Side-chain swaps in a nanobody against cytochrome c556

The target is cytochrome c556 from Betaproteobacteria: MTITKVVLGTSLVWLFAGPTAIAQDRKAEQAIKHRRAAFVLMSTYFSRLLQTVEGDRPFDPILVAKDAKLVEELSRLPWEGFAPGTERGDTRAKEEVWLDDEQFKRLTVELQARTSDLSKVAAGGNLARLKVAFEQTRDVCNACHKDFRKK

The starting nanobody, numbered sequentially rather than by an antibody scheme, is: QVQLQESGGGLVQAGGSLRLSCAASGGTFFLWAMGWFRQAPGKEREFVAASDLLFKETYYADSVRGRFTISRDNAKNTVYLEMNSLKPEDTAVYYCAARHVAGLGDLGEEGYAFWGQGTQVTVSS

Folding the sequences together gives this model.
């Protein structure tokens, strides 16, 4: 009886697909929230450095060193949130993140190198050198935004 | 309290140009982005343009891209909107708005905490 075997197979597929599909969607949503939160925090502390670099506030070497260290640490966090399956949803990431992943990964490594240098320079207490390191870090941010972020 | 002061609105003929200015004063916190929204009679307020201070990026609504140019004087917390090739459909009250919270590339008004009183732009046929 052909119909009975098809019904049983269909029922088993339904049982496996339902809970697994809901869990994958929830996991993807959390990954997207994770990388977005990391970018929000990183840009928060990077903008505090901008205030000093642009002369909007006095140069405070202790505060600058602390904020630069936070930018460095935060710059390590977003990338795990770009797992496969996170291309769609509440995201501004372009599909090129996954399609041109060698360029994307190269820029993530360069960003972490620039933020590490930024933190080291900030600890040295020299405003002119801080400005150069800040601008070099910002250039990597812009490069990634140009190729990998939707407008 | 941060206050936004718009200027430069007025009446202009179609095809003409106008320059809006918005100066931020007061308050003690950093403004991440400044920009412009507009509201035509009977319509919802809509995004026009914004300038992101942190990355020096600019954003435009599709309806104004290529005709309007936003610029910013970082030292004075002032934003400018150069409006060229004006059309009657650009007639609206133009509001300056500013953000103090991170939200890169956010075009929605929900993240803009500070608003000016608006300046009327009227484009005659």
């Amino acid at each position: 009886m052909t119909i009975t075997k098809v019904v049983l197979g269909t029922s088993l597929v339904w049982l496996f697909a339902g809970p697994t599909a809901i869990a994958q969607d929830r996991k993807a949503e959390q990954a997207i929230k994770h990388r977005r939160a990391a970018f929000v925090l990183m840009s928060t502390y990077f903008s505090r450095l901008l205030q000093t670099v642009e002369g909007d506030r006095p140069f405070d070497p202790i505060l600058v060193a602390k904020d630069a260290k936070l930018v460095e640490e935060l710059s390590r966090l977003p990338w795990e949130g770009f797992a496969p399956g996170t291309e769609r949803g509440d995201t501004r990431a372009k599909e090129e993140v996954w399609l041109d992943d060698e360029q994307f990964k190269r820029l993530t490594v360069e960003l972490q190198a620039r933020t590490s240098d930024l933190s080291k320079v900030a600890a040295g207490g020299n405003l002119a050198r801080l400005k150069v390191a800040f601008e070099q870090t910002r250039d990597v941010c812009n490069a990634c935004h140009k190729d990998f972020r939707k407008k | 309290q941060v206050q936004l002061q718009e200027s430069g609105g007025g009446l202009v003929q179609a095809g003409g140009s106008l320059r809006l200015s918005c100066a931020a004063s007061g308050g003690t916190f950093f403004l991440w982005a400044m920009g412009w929204f507009r509201q035509a009679p009977g319509k919802e307020r809509e995004f026009v343009a914004a300038s992101d201070l942190l990355f020096k990026e600019t954003y435009y609504a599709d309806s104004v891209r290529g005709r309007f140019t936003i610029s910013r004087d970082n030292a004075k917390n002032t934003v400018y909107l150069e409006m060229n090739s004006l059309k009657p459909e650009d007639t609206a009250v133009y509001y300056c708005a500013a953000r103090h919270v991170a939200g890169l590339g956010d075009l929605g008004e929900e993240g803009y905490a500070f608003w000016g009183q608006g300046t009327q732009v009227t484009v005659s046929s």

Every structure and binding outcome here is computed, and none is measured.

1. Q: F30N+F55I replaces phenylalanines in the binder's CDR1 and CDR2. Their contacts are unknown, because the starting design, the first template, cannot be placed reliably on the target. Is this pair of swaps a predicted gain in affinity?

A: No, it reduces predicted affinity, and the template stays. The candidate cannot be placed either, so no contacts explain the decline.

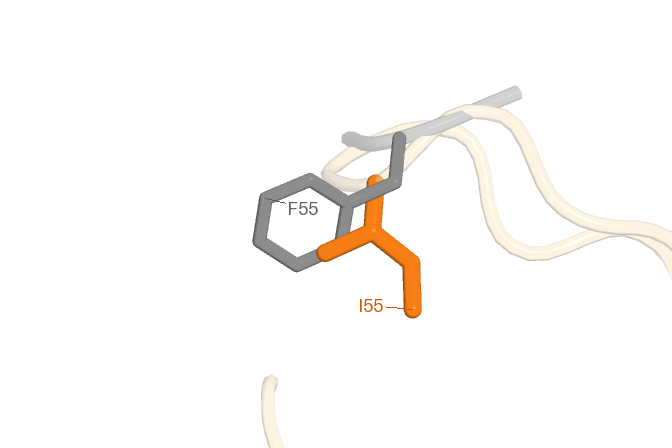
The F55I site, with no target residue near enough to draw; close-ups show old side chains in gray, new ones in orange and target residues in blue. Throughout, dashed lines are the polar contacts of just the one model drawn; some don't hold up in repeat predictions, and the text doesn't count them.

2. Q: G105L adds a side chain at the binder's Gly105 in CDR3, which likewise has no assignable contacts. Does it sacrifice predicted binding strength?

A: No, predicted strength improves, and this candidate becomes the template. Leu105 holds no lasting contact with the target, so the gain has no direct explanation. Replacing a flexible glycine may narrow the range of shapes the loop can take.

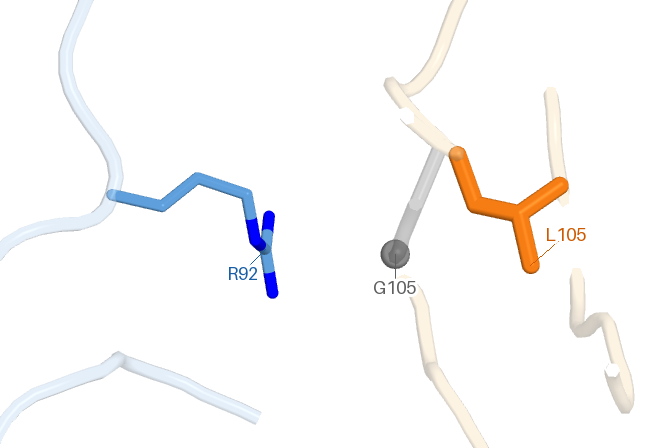
G105L beside the target's Arg92.

3. Q: D106P removes the binder's Asp106, a CDR3 residue that forms a salt bridge with the target's Arg36. Is the swap modelled as affinity-enhancing, affinity-reducing or neutral?

A: Affinity-reducing in the model, so the template is unchanged. Pro106 finds no steady partner on the target. The likely cost is giving up a charge pair with nothing to compensate for it.

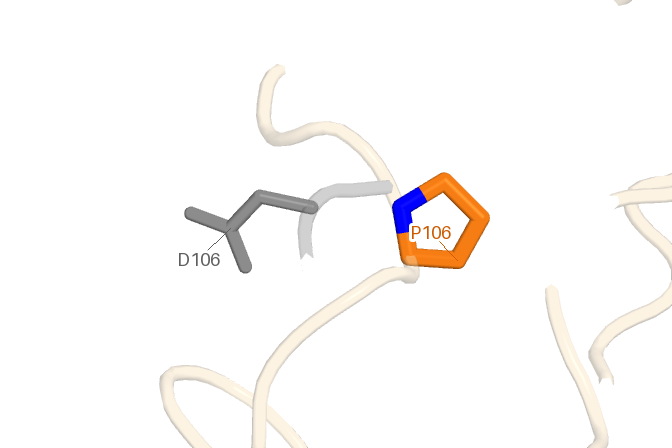
The D106P site, with no target residue within drawing range.

4. Q: The binder's Leu54, in CDR2, nestles against Ser43, Phe46, Ser47 and Leu50 on a target helix. Is binding expected to be enhanced by L54Y?

A: No, predicted binding is diminished, and Leu54 stays. The candidate has no dependable position on the target. Tyrosine's long, flat ring and polar hydroxyl may be a poor match for a site that accommodates compact, nonpolar leucine.

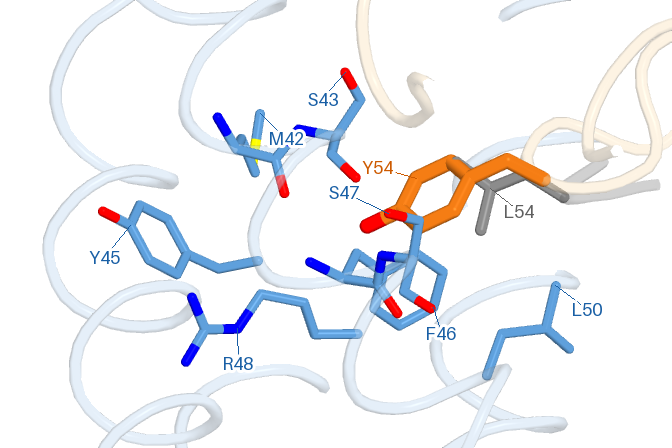
L54Y in an overlay, with target residues including Ser43, Phe46, Ser47 and Leu50.

5. Q: The binder's Leu104, in CDR3, rests against the target's Arg36 and Val40. Is the L104M candidate predicted to be a stronger binder?

A: No, it is predicted to be weaker and is dropped. Its placement is too uncertain to assign contacts to Met104. Methionine is also hydrophobic, but it is unbranched and more flexible, and may cover this patch less steadily.

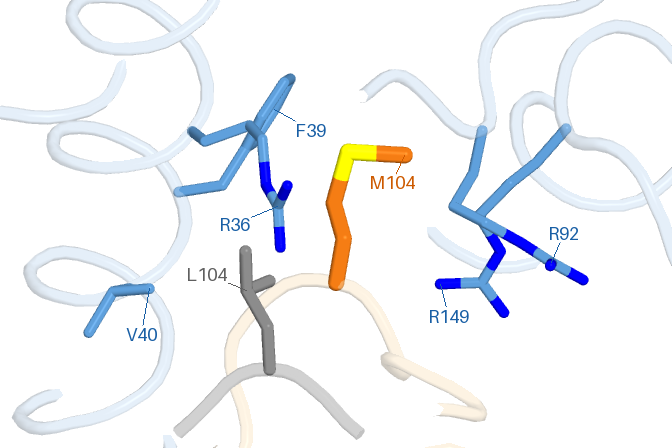
L104M among the target's Arg36, Phe39, Val40, Arg92 and Arg149.

6. Q: L54I puts an isomer in place of the CDR2 leucine that lies against the target's Ser43, Phe46, Ser47 and Leu50. Does it sacrifice computed binding strength?

A: Yes, a great deal of computed strength is lost, along with any reliable pose, and the template keeps Leu54. Isoleucine has the same size and similar hydrophobicity, but it branches one carbon closer to the backbone. This suggests that shape matters here, and that being nonpolar is not enough.

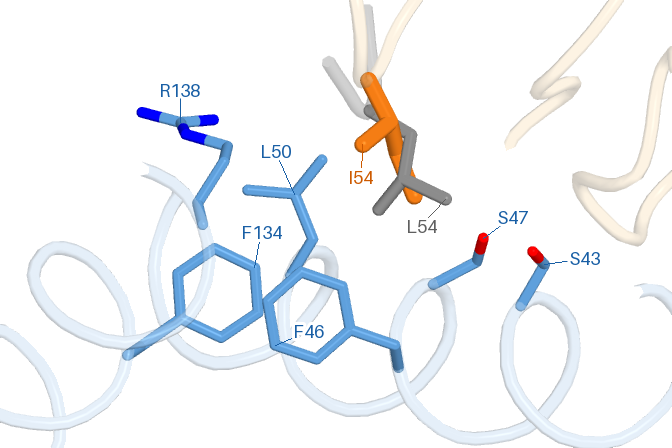
L54I with the target's Ser43, Phe46, Ser47, Leu50, Phe134 and Arg138.

7. Q: F30G+E57S+G103V+L104F alters all three binder CDRs. Phe30 lies against the target's Leu50, Gln51 and Asp56. Glu57 hydrogen-bonds to the target's Asn142 and His145, leans on that histidine and forms a salt bridge with Arg149. In CDR3, Gly103 grazes the target's Ser43, and Leu104 meets its Arg36 and Val40. Is the combination a predicted gain in affinity?

A: No, predicted affinity falls sharply, and no swap is kept. The candidate has no trustworthy pose. It removes an aromatic contact and a charge pair while adding bulk near a target helix. Any of these could hurt, and their effects cannot be separated.

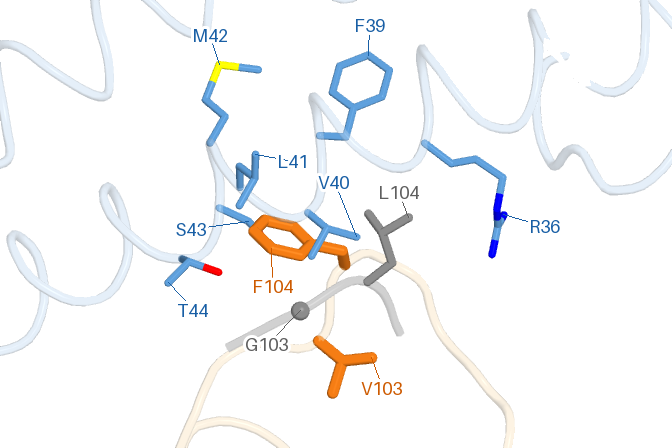
L104F and G103V in an overlay, with target residues including Arg36, Phe39, Val40 and Ser43.

8. Q: The binder's Trp32, in CDR1, has no consistent target contact, and its Lys56, in CDR2, sits near the like charge of the target's Arg138. Is modelled binding enhanced by W32Y+K56R?

A: Yes, modelled binding is enhanced, and both swaps join the template. Tyr32 settles against the target's Ser47 and Gln51 and hydrogen-bonds to the latter. Arg56 is still near the positive charge of the target's Arg138, but now packs against that residue and forms a salt bridge with the target's Glu135. Tyrosine's hydroxyl and arginine's broad charged group plausibly suit these polar surfaces, though neither swap is tested alone.

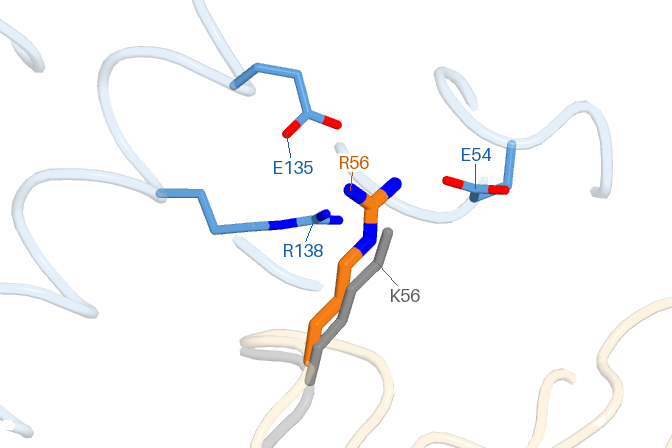
K56R with the target's Glu54, Glu135 and Arg138.

9. Q: T28D+A102E+L104G+D106P changes the binder's CDR1 and CDR3. Thr28 has no stable contact, and Ala102 only brushes the target's Ser43, Thr44 and Ser47. Leu104 covers the target's Arg36, Phe39 and Val40, while Asp106 forms a salt bridge with that arginine. Does the prediction class this set as affinity-enhancing, affinity-reducing or neutral?

A: Strongly affinity-enhancing in the prediction. All four swaps enter the template, and the binder shifts on the target. Asp28 hydrogen-bonds to the target's Ser47 and Gln51. Glu102 lies along the target's Phe39, Val40 and Ser43, with a backbone hydrogen bond to Arg36 and a salt bridge to Arg149. Gly104 just reaches the target's Arg92, and Pro106 rests on its Lys151.

Elsewhere, the binder's Leu31 and Tyr59 gain contacts with the target's Ser43 and Lys151, respectively, and the binder's Arg99 comes near the like-charged Arg92. The binder's Tyr32 lets go of the target's Ser47 and Gln51, and its Phe55 leaves the target's Phe46.

Glu102 appears to take over the patch that Leu104 vacates while adding a charge pair, but no single swap can be credited. D106P, unfavorable alone, is at least tolerated in this new arrangement.

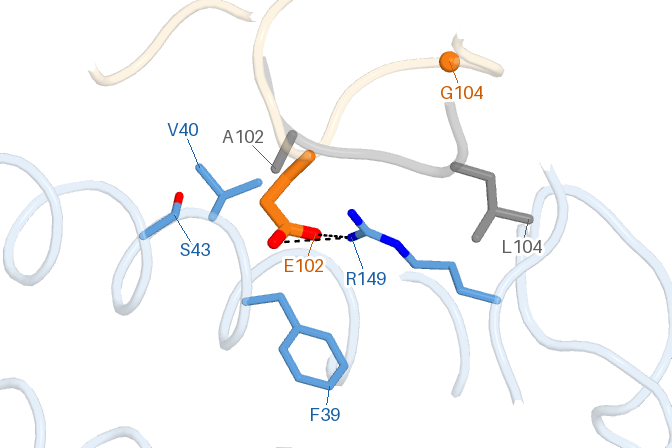
A102E and L104G in an overlay, with the target's Phe39, Val40, Ser43 and Arg149.

10. Q: L54E+F55M+E102M+G104S changes the binder's CDR2 and CDR3. Leu54 occupies its site by the target's Phe46 and Leu50, with a backbone hydrogen bond to Arg138. Phe55 touches the target's Cys141 and His145, with a backbone hydrogen bond to Asn142. Glu102 links the target's Phe39 patch to Arg149, and Gly104 skims its Arg92. Is this candidate expected to be a stronger binder?

A: No, it is expected to be much weaker, and the template stands. No credible pose emerges. Putting a charge into a largely nonpolar site and removing the salt bridge to Arg149 are both plausible causes.

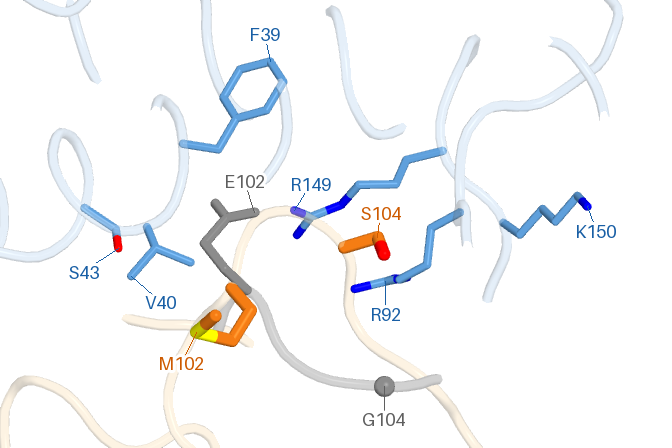
E102M and G104S in an overlay, with target residues including Phe39, Val40, Arg92 and Arg149.

11. Q: In the binder's CDR2, Leu53 touches the target's Leu50, and Leu54 fills the adjoining site by Phe46. In CDR3, Arg99 sits near the target's Arg92, and Gly103 lightly touches its Arg36 and Arg92. Is L53D+L54Y+R99F+G103S a computed gain in affinity?

A: No, computed affinity drops steeply. The candidate cannot be placed with confidence and is discarded. Any relief of repulsion between the arginines seems to be outweighed, perhaps by the loss of both leucines. Only L54Y has also proved unfavorable alone.

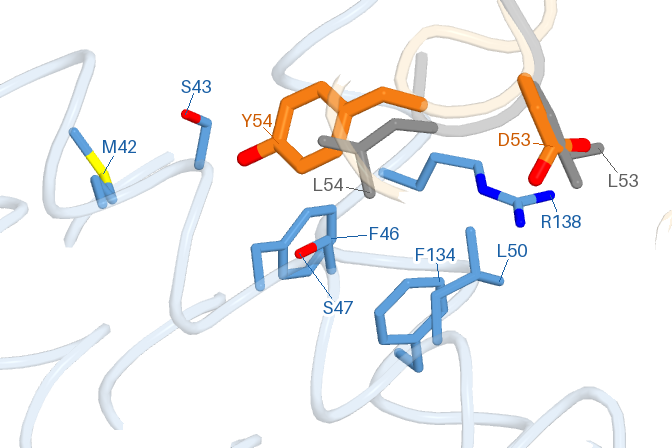
L54Y and L53D in an overlay, with target residues including Phe46, Leu50, Phe134 and Arg138.

12. Q: L54F+L105Y turns two binder leucines into aromatics. Leu54 contacts the target's Ser43, Phe46, Ser47 and Leu50, and Leu105 now lies against its Arg92, Lys150 and Lys151. Does the pair sacrifice predicted binding strength?

A: Yes, the predicted loss is large, and both leucines stay. The pose is too uncertain to give new contacts. A poorly fitting ring at position 54 would agree with the tyrosine result there, although Tyr105 may also contribute.

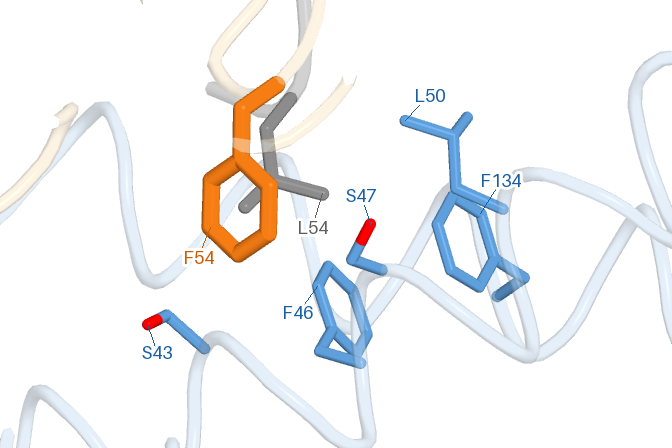
L54F with the target's Ser43, Phe46, Ser47, Leu50 and Phe134.

13. Q: The binder's Glu57, in CDR2, rests on and hydrogen-bonds to the target's His145, and forms a salt bridge with its Arg149. Is E57P modelled as affinity-enhancing, affinity-reducing or neutral?

A: Severely affinity-reducing in the model, with no reliable placement, so Glu57 is retained. Proline lacks the carboxylate and also restricts the backbone. The loss may come from the missing polar contacts, a distorted CDR2, or both.

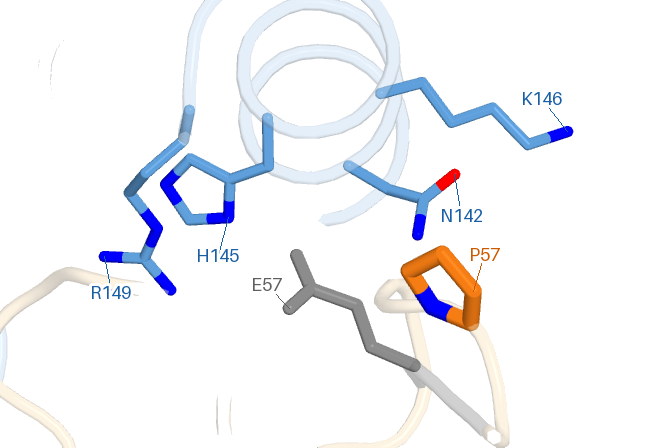
E57P in an overlay, with the target's Asn142, His145, Lys146 and Arg149.

14. Q: The binder's Phe55, in CDR2, sits on the target's Cys141 and His145. In CDR3, Val101 makes glancing contact with the target's Ser43, Arg92 and Arg149, Leu105 meets its Arg92, Lys150 and Lys151, and Pro106 also touches Lys151. Is predicted binding enhanced by F55T+V101E+L105T+P106Q?

A: No, predicted binding is greatly diminished, and the template is unchanged. The candidate finds no convincing pose. Every swap trades a nonpolar side chain for a polar one, so lost packing is a likely cause, though no one position is isolated.

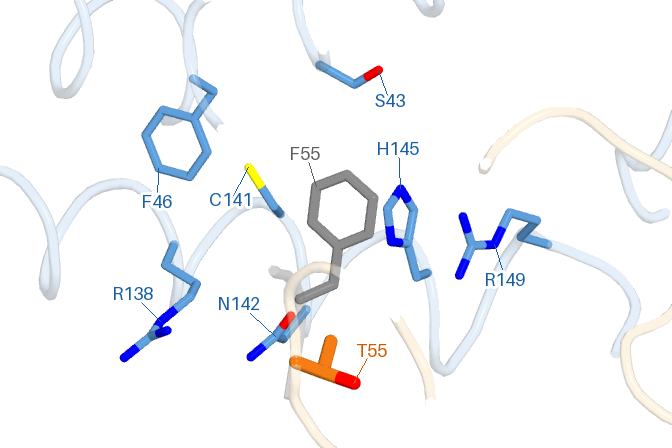
F55T with target residues including Phe46, Cys141, Asn142 and His145.

15. Q: L54Y+P106G replaces the CDR2 leucine beside the target's Phe46 and Leu50, and the CDR3 proline against its Lys151. Is this candidate a stronger binder by prediction?

A: No, it is predicted to be far weaker and is set aside, with no dependable pose to inspect. Tyrosine probably fits position 54 poorly again, and glycine may add to the damage by loosening CDR3 and giving up the proline's contact.

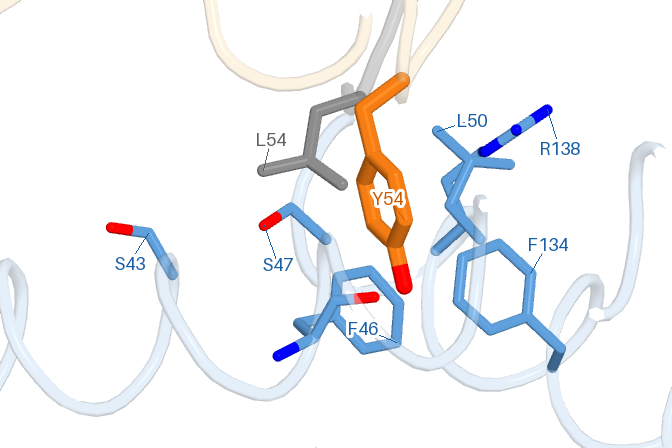
L54Y in an overlay, with the target's Ser43, Phe46, Ser47, Leu50, Phe134 and Arg138.

The best design overall is candidate 9, which carries T28D+W32Y+K56R+A102E+L104G+G105L+D106P. It is predicted to bind far better than the start, with a confidently modelled interface.

Its sequence is: QVQLQESGGGLVQAGGSLRLSCAASGGDFFLYAMGWFRQAPGKEREFVAASDLLFRETYYADSVRGRFTISRDNAKNTVYLEMNSLKPEDTAVYYCAARHVEGGLPLGEEGYAFWGQGTQVTVSS

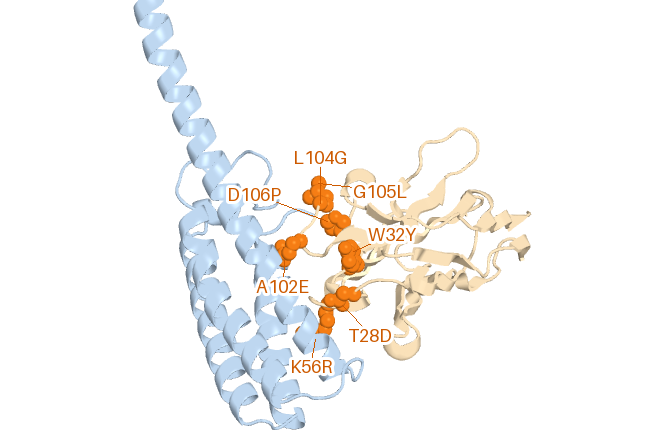
The whole final complex, with the target pale blue, the binder pale orange and side chains that differ from the start as orange spheres.

What do the predictions favor against this target? In the binder's CDR2, they favor leucine at position 54, fitted against the target's Ser43, Phe46, Ser47 and Leu50. Nonpolar Leu53 and Phe55 flank it, reaching the target's Leu50 and its Cys141 and His145, respectively. Complementary charges follow, with Arg56 pairing with the target's Glu135 and Glu57 with its Arg149.

In CDR3, the favored arrangement has Glu102 crossing the target's Phe39 and Val40 and also pairing with Arg149. Nonpolar Leu105, Pro106 and Leu107 gather around the target's Lys151, whose long side chain offers a packing surface as well as a charge. In CDR1, Asp28 hydrogen-bonds to the target's Ser47 and Gln51, while Phe30 and Leu31 cover the same helix. Framework Asn74 adds a hydrogen bond to the target's Glu54. Many of these preferences rest on modelled contacts and grouped swaps, so they are best treated as a set.

The predictions argue most clearly against changing the shape of the binder's Leu54, even to isoleucine, and against proline at position 57. More tentatively, they disfavor making the nonpolar contact residues polar, or giving up a salt bridge without new contacts to replace it.